The target was a DUF1508 domain-containing protein from Pseudomonadota, possibly a single domain of it.

Target sequence: MAGRFVLNKNDKGKWYFALQAGNYETILQSQMYESRAAAEQGIESVRVNSQKDAHFERKVASSGEFYFSLMAGNGQSVGRSETYKAEASRENGIASVMRNAPDAKLVDKSAD

Starting nanobody, numbered sequentially along the chain: EVQLVESGGGLVQAGGSLRLSCVASGITIRDRLLAWYRQPPGNERDWVATIYESIKVYADSVKGRFTVSRDNAKNTLYLQMNSLEPEDTATYYCWDVDNNIWGQGTLVTVSS

Folding the sequences together gives this model.
Amino acid sequence: MAGRFVLNKNDKGKWYFALQAGNYETILQSQMYESRAAAEQGIESVRVNSQKDAHFERKVASSGEFYFSLMAGNGQSVGRSETYKAEASRENGIASVMRNAPDAKLVDKSAD
Amino acid sequence: EVQLVESGGGLVQAGGSLRLSCVASGITIRDRLLAWYRQPPGNERDWVATIYESIKVYADSVKGRFTVSRDNAKNTLYLQMNSLEPEDTATYYCWDVDNNIWGQGTLVTVSS
Repeated sequence: MAGRFVLNKNDKGKWYFALQAGNYETILQSQMYESRAAAEQGIESVRVNSQKDAHFERKVASSGEFYFSLMAGNGQSVGRSETYKAEASRENGIASVMRNAPDAKLVDKSAD
Repeated sequence: EVQLVESGGGLVQAGGSLRLSCVASGITIRDRLLAWYRQPPGNERDWVATIYESIKVYADSVKGRFTVSRDNAKNTLYLQMNSLEPEDTATYYCWDVDNNIWGQGTLVTVSS
């Protein structure tokens, strides 16, 4: 089953998306956006920037756990991962984003 | 003022080919994040393809049949559509993602 971008709107009217793998696991979470259009711009940015390993910033949280951010060409983050207990798990998460992001369909859940 | 103008749509038999053009003015398309979307009659817009620098990504439904490209000298984005099927019938739009500017669309009708 192919991955998907799930587009949502929160109670404060802010827009966001998550990239899910085929098993519905969230593998990348966007920031909050002021409009649907801005969130959709972010989705397109994720499709292309996920194809460049150099655009994944490998980070360590204060807990000591590992995570990553996906960066656009202008240096802004377009999404971040959950934290992982091992570096290998973070690398698997990056590979999953690279595999799922480029052709994932948009599923609009904002009205739900 | 940034403008995008699509052309090249028309009526074509299943199995045929068309090349769509999107001519930009007010911007240089070199290395920009650009996309093709389509809107089938009575349906929402659906993602087709995105291009950023040398990276090109495609919806699963068009992979192997459609190719996105750009000609920087002509400031034009292209969508080459081969092996057309009736379900490809739609109005096709180009989108300058970073500026959130859409073209007015060009209609493609694929008859069986």

All structures and binding effects described here were computed, not measured.

L33P/E53T/D98N was expected to hurt binding badly, and no reliable complex was predicted. In the starting nanobody, L33 in CDR1 lay against the target's helical residues E44, S45 and V48, E53 in CDR2 formed a salt bridge with target K52, and D98 in CDR3 only grazed target Q41. Proline may have distorted CDR1, and threonine could not replace the charge, but their effects could not be separated.

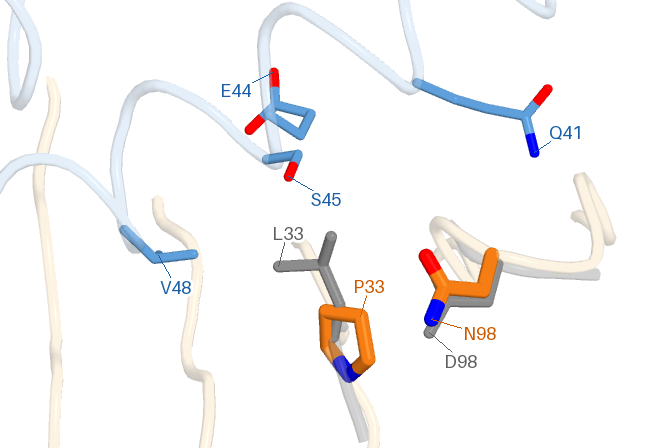
L33P and D98N laid onto the earlier pose near target Q41, E44, S45 and V48, with old side chains gray, new ones orange and target residues blue. Dashes in these pictures mark polar contacts in a single prediction; the text goes by what most predictions agree on, which may be fewer bonds.

For E53D/I55G, predicted affinity was much lower, with no trustworthy pose. I55 in CDR2 had rested on target V48, Q51 and K52, and glycine left no side chain to cover them. Aspartate kept the charge at 53 but shortened its reach toward target K52.

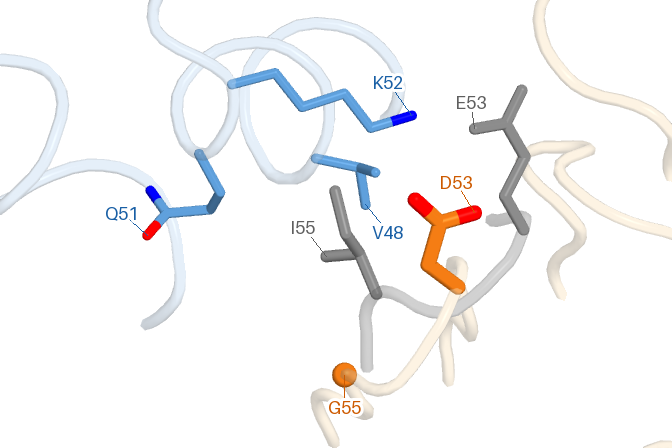
I55G and E53D beside target V48, Q51 and K52.

S54D/D98Q left predicted affinity about the same, so the starting nanobody remained the parent sequence. Position 54 in CDR2 had no stable contact with either side chain, and Q98 brushed target Q41 as lightly as D98 had.

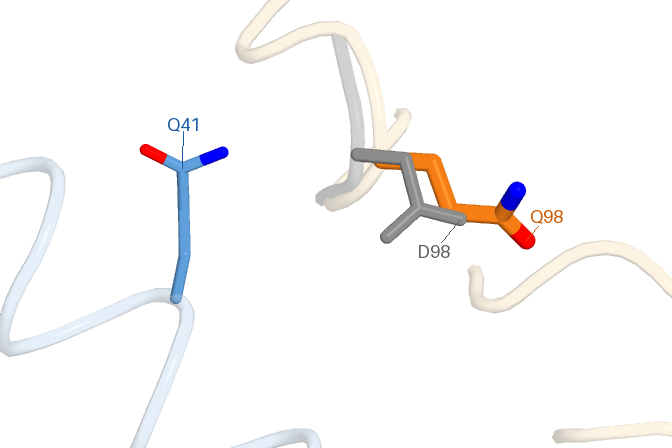
D98Q beside target Q41.

R32A/S54D/D98Q was expected to be a stronger binder and became the parent sequence. Since the other two swaps had been neutral together, the gain pointed to R32A in CDR1, at least in their company. Neither arginine nor alanine held a steady contact there, and positions 54 and 98 behaved as before, so the contacts did not explain the improvement.

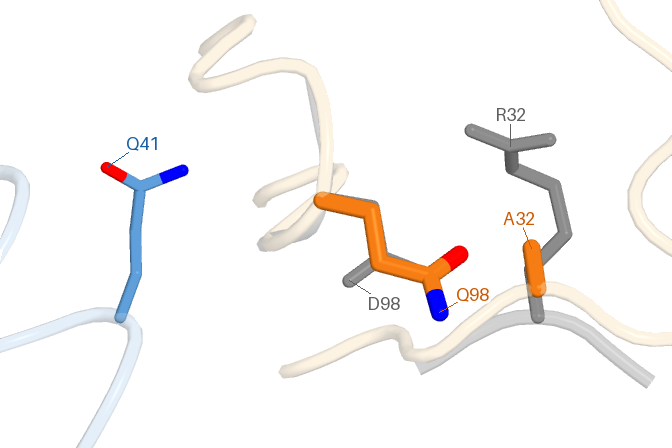
D98Q and R32A, with target Q41.

Predicted affinity fell sharply with L33G/N100V, and the variant could not be placed with confidence. In the parent sequence, L33 covered target S45 and V48, while N100 in CDR3 leaned on target Q41. Glycine removed a hydrophobic side chain and valine replaced a polar amide with a branched, nonpolar group; either could have been costly.

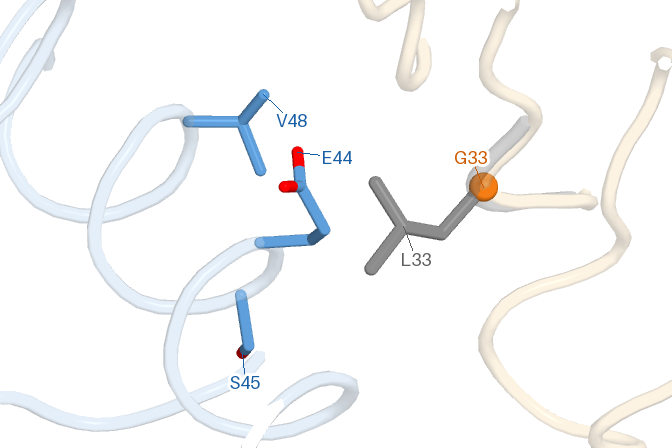
L33G laid onto the earlier pose, with target E44, S45 and V48.

R30E/Y52L/I55V was expected neither to help nor to hurt and was not kept. The charge reversal at 30 in CDR1 involved no steady contact. In CDR2, L52 took over the tyrosine's packing on target V48, and V55 still reached target V48, Q51 and K52. Smaller hydrophobic side chains appeared sufficient for this patch.

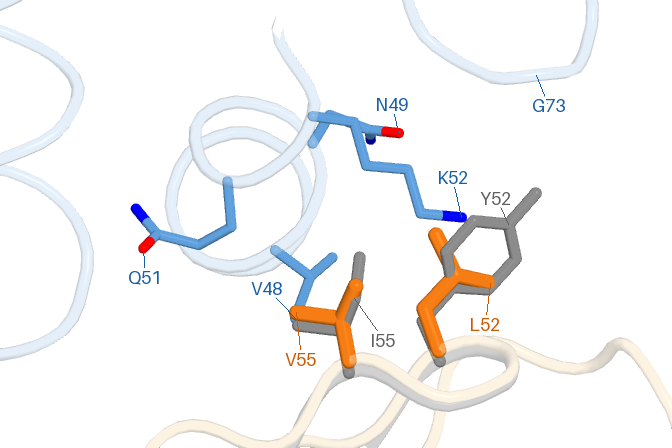
I55V and Y52L near target V48, N49, Q51, K52 and G73.

Y52L/I55V without the charge reversal also matched the parent sequence in predicted affinity and was set aside. Both positions kept their partners, and binder L33 additionally touched target E44. The two results together suggested that R30E mattered little and that the tyrosine hydroxyl at 52 was dispensable.

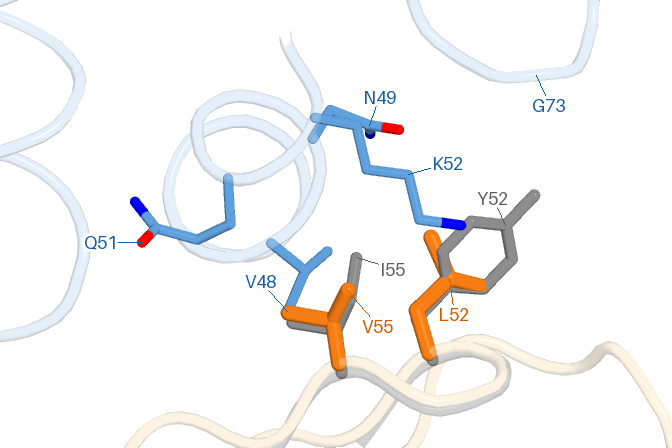
I55V and Y52L, shown with target V48, N49, Q51, K52 and G73.

I55V/Y58S/W95F was expected to be a far weaker binder and gave no dependable pose. Valine at 55 had already been tolerated, which cast suspicion on the other swaps. W95 in CDR3 had spread across target E40, Q41 and E44, a stretch of helix that a smaller ring might cover poorly. Y58 in CDR2 had only skimmed target D103, though it may have supported the nanobody's own structure.

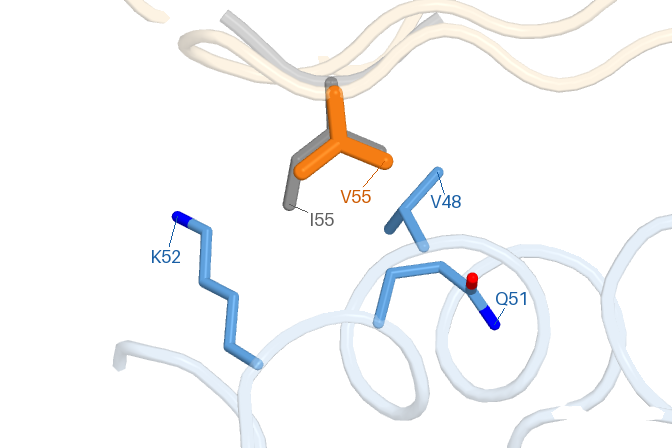
I55V beside target V48, Q51 and K52.

L33N/I55M was expected to hurt greatly, and no convincing complex emerged. Both original residues had packed on target V48. Asparagine brought a polar amide to that nonpolar side chain, while methionine replaced a compact, branched residue with a longer, flexible one.

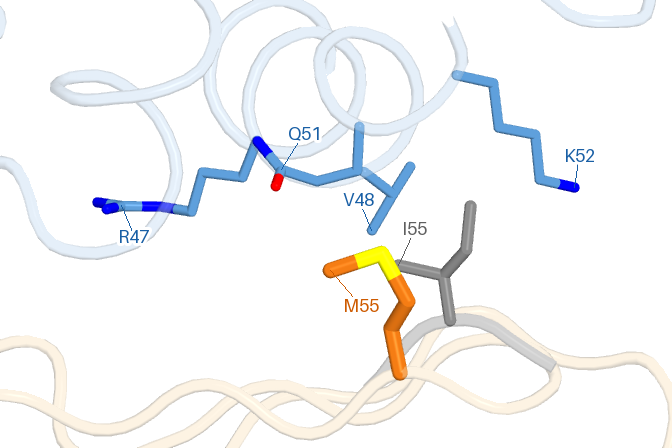
I55M near target R47, V48, Q51 and K52.

With I55F/Y58M/N99F, predicted affinity was far lower, although a pose was still obtained. F55 sat on target R47, V48 and P102, giving up the isoleucine's contacts with Q51 and K52. M58 still only grazed target D103, and position 99 in CDR3 remained without a stable partner.

Elsewhere, binder W47 lost its hydrogen bond to target E44, binder T50 came off target V48, and binder V57 came off target R47. Binder L33 gained contact with target E44, and the nanobody's own E44 formed a salt bridge with target R36 but also approached the like-charged target D108. The bulky ring at 55 may have shifted the whole interface, though it was not tried alone.

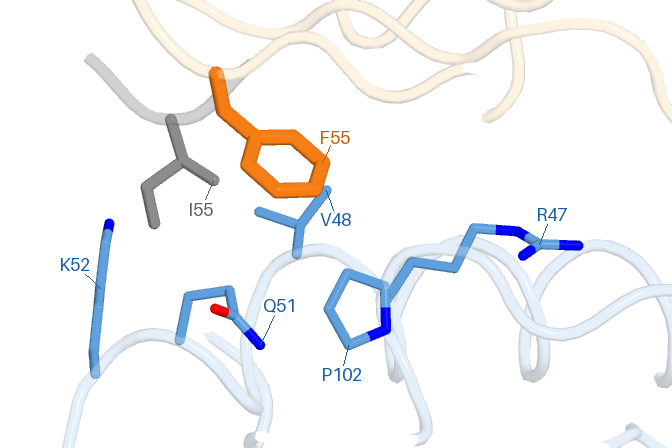
I55F among target R47, V48, Q51, K52 and P102.

L33Y/Y52F was expected to weaken binding severely, leaving no reliable pose. Both positions had contacted target V48. Phenylalanine removed only a hydroxyl at 52, where even leucine had been accepted, so crowding by the large tyrosine at 33 seemed the likelier cause.

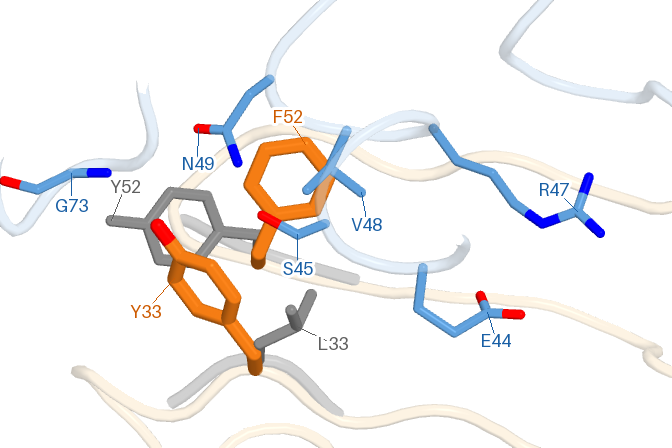
L33Y and Y52F laid onto the earlier pose, with target E44, S45, R47, V48, N49 and G73.

Much lower affinity was predicted for T50S/Y58W/W95D, whose placement was uncertain. T50 in CDR2 had hydrogen-bonded to target E44 and packed on target V48; serine kept the hydroxyl but lacked the methyl group. Aspartate at 95 replaced a broad ring with a negative charge where target E40 and E44 would probably repel it. Tryptophan also added bulk at 58, on the rim near target D103.

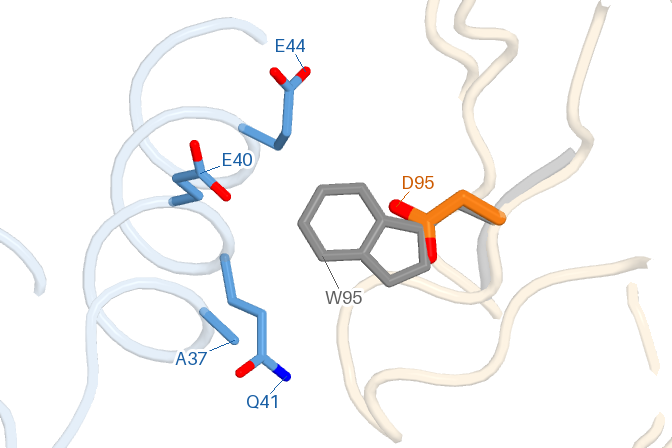
W95D laid onto the earlier pose, with target A37, E40, Q41 and E44.

I55D/N100T was expected to be a much weaker binder, with no credible pose. Although target K52 was nearby, aspartate at 55 would also have faced target V48, where burying a charge is unfavorable. Threonine meanwhile removed the amide at 100 that had rested on target Q41.

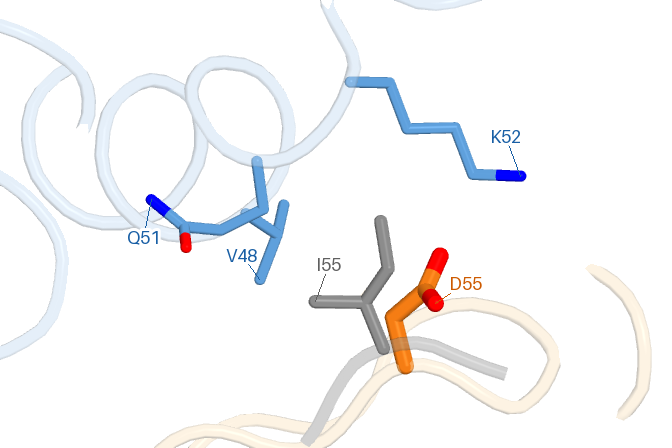
I55D laid onto the earlier pose, with target V48, Q51 and K52.

L33H/V57I/N100Q lowered predicted affinity steeply, and the complex could not be modelled reliably. Histidine introduced a polar ring where leucine had met target S45 and V48. The other swaps each added a carbon, at V57 in CDR2 against target R47 and P102, and at N100 against target Q41. Snug sites might resist even that, but no swap could be singled out.

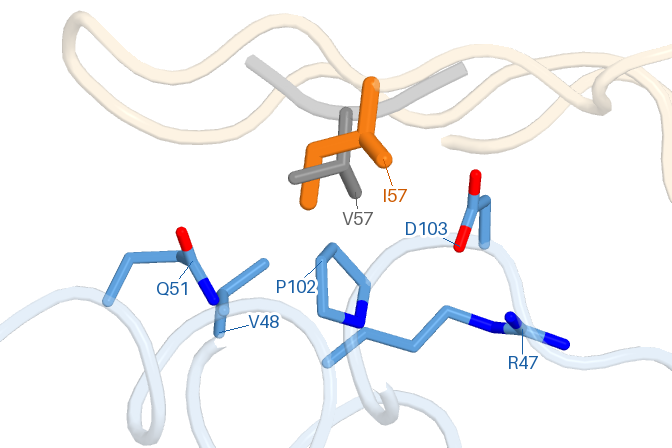
V57I near target R47, V48, Q51, P102 and D103.

Y52N/I55Y/Y58D was expected to hurt heavily and yielded no well-defined pose. Around target V48, it made position 52 small and polar and position 55 bulky. It also put a negative charge at 58, which had lain near target D103. Any of these could have disrupted the CDR2 face.

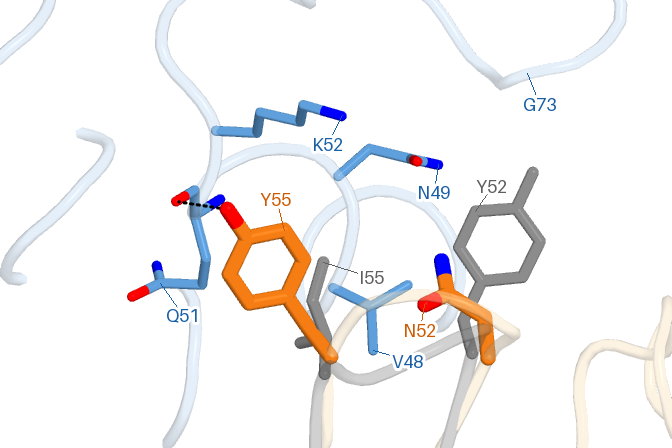
I55Y and Y52N near target V48, N49, Q51, K52 and G73.

For Y58F/V97Y, predicted affinity dropped a long way and no pose was convincing. V97 in CDR3 had packed on target Q41 and E44 while its backbone hydrogen-bonded to Q41. Tyrosine may have been too large for such a close approach, although the loss of the hydroxyl at 58 could not be ruled out.

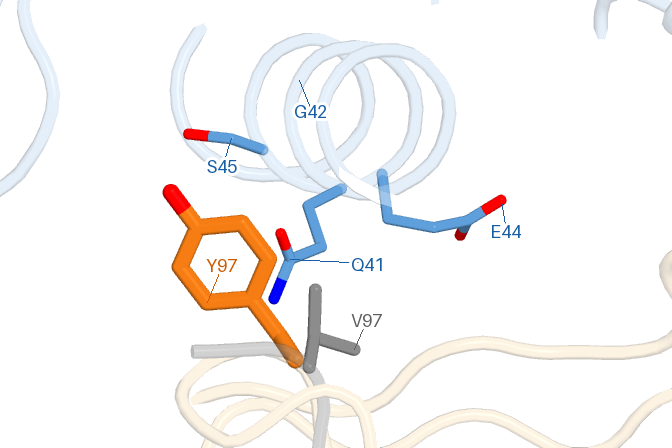
V97Y near target Q41, G42, E44 and S45.

I55V/K56I had higher predicted affinity and became the parent sequence. V55 preserved the packing on target V48, Q51 and K52, and position 56 in CDR2 had no steady contact before or after. Binder D54, carried along from the earlier parent sequence, now formed a salt bridge with target K52. Removing the neighboring lysine may have freed D54 to do so. I55V had been neutral alongside Y52L, which hinted at K56I, but neither swap was tried alone.

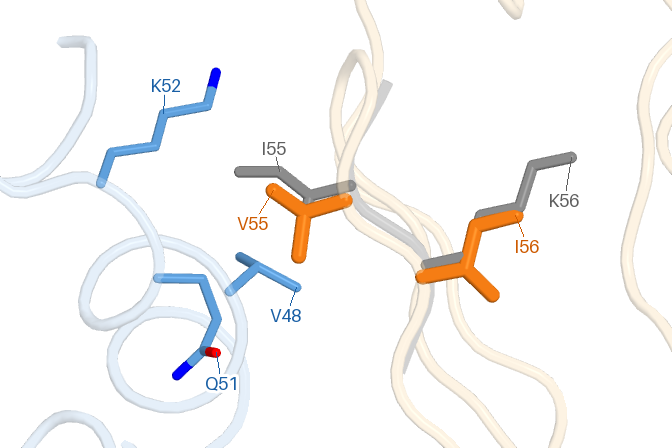
I55V and K56I, with target V48, Q51 and K52.

L33V/T50P/V97I was expected to be a far weaker binder than the new parent sequence and lacked a dependable pose. Proline removed the hydroxyl that let T50 bond to target E44 and may have strained the backbone. Valine shortened the reach of position 33 toward target S45 and V48, and isoleucine enlarged position 97 against target Q41 and E44.

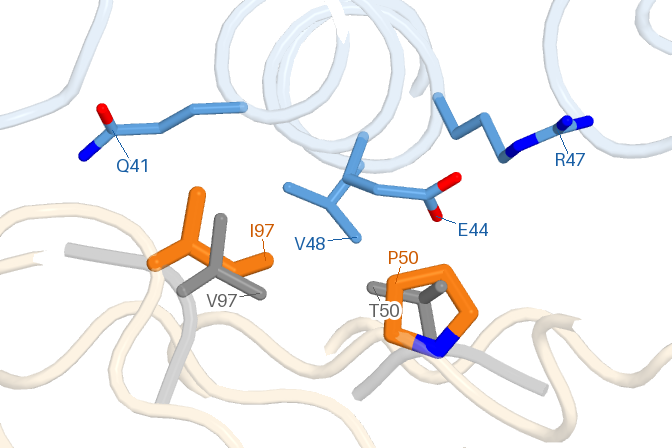
T50P and V97I near target Q41, E44, R47 and V48.

The best design overall carried R32A/S54D/I55V/K56I/D98Q. Its predicted affinity was much higher than that of the starting nanobody, and its interface was modelled with moderate confidence.

Final sequence: EVQLVESGGGLVQAGGSLRLSCVASGITIRDALLAWYRQPPGNERDWVATIYEDVIVYADSVKGRFTVSRDNAKNTLYLQMNSLEPEDTATYYCWDVQNNIWGQGTLVTVSS

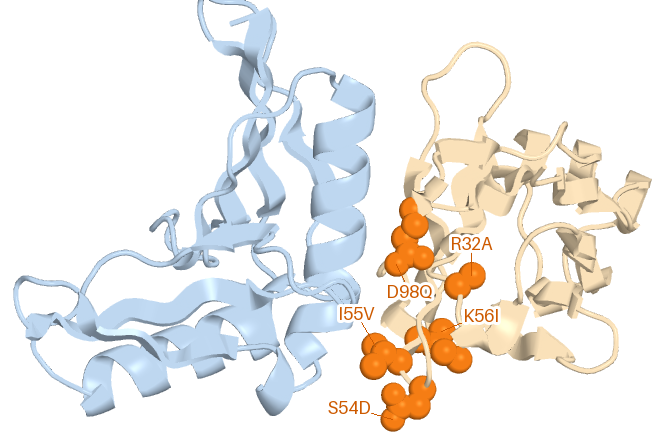
The final complex, with the target pale blue, the nanobody pale orange and side chains that differ from the start as orange spheres.

The predictions favored a binder that fitted closely along the target's helix from E40 to Q51. Target V48 was covered by binder L33, T50, Y52 and V55. Position 55 suited a small, branched hydrophobic residue, valine or isoleucine, and 52 accepted tyrosine or leucine. Target E44 took hydrogen bonds from binder T50 and framework residues Y37 and W47, while the broad ring of W95, the compact V97 and the amide of N100 met target Q41 and its surroundings.

At the edges, the favored design offered target K52 acidic partners at 53 and 54. Binder V57 packed on target R47 and P102, W47 on target R47 and D103, and framework K63 formed a salt bridge with target D103, though binder D60 remained close to that same negative charge. Both predicted gains came in variants that removed a positive side chain with no steady contact, at 32 or 56.

The predictions argued against glycine, aspartate, methionine or aromatic rings at 55, and against replacing L33, T50, V57, Y58, W95, V97 or N100. Every variant that did so was expected to bind far more weakly, but each combined several swaps, so the caution at any one position remained an inference.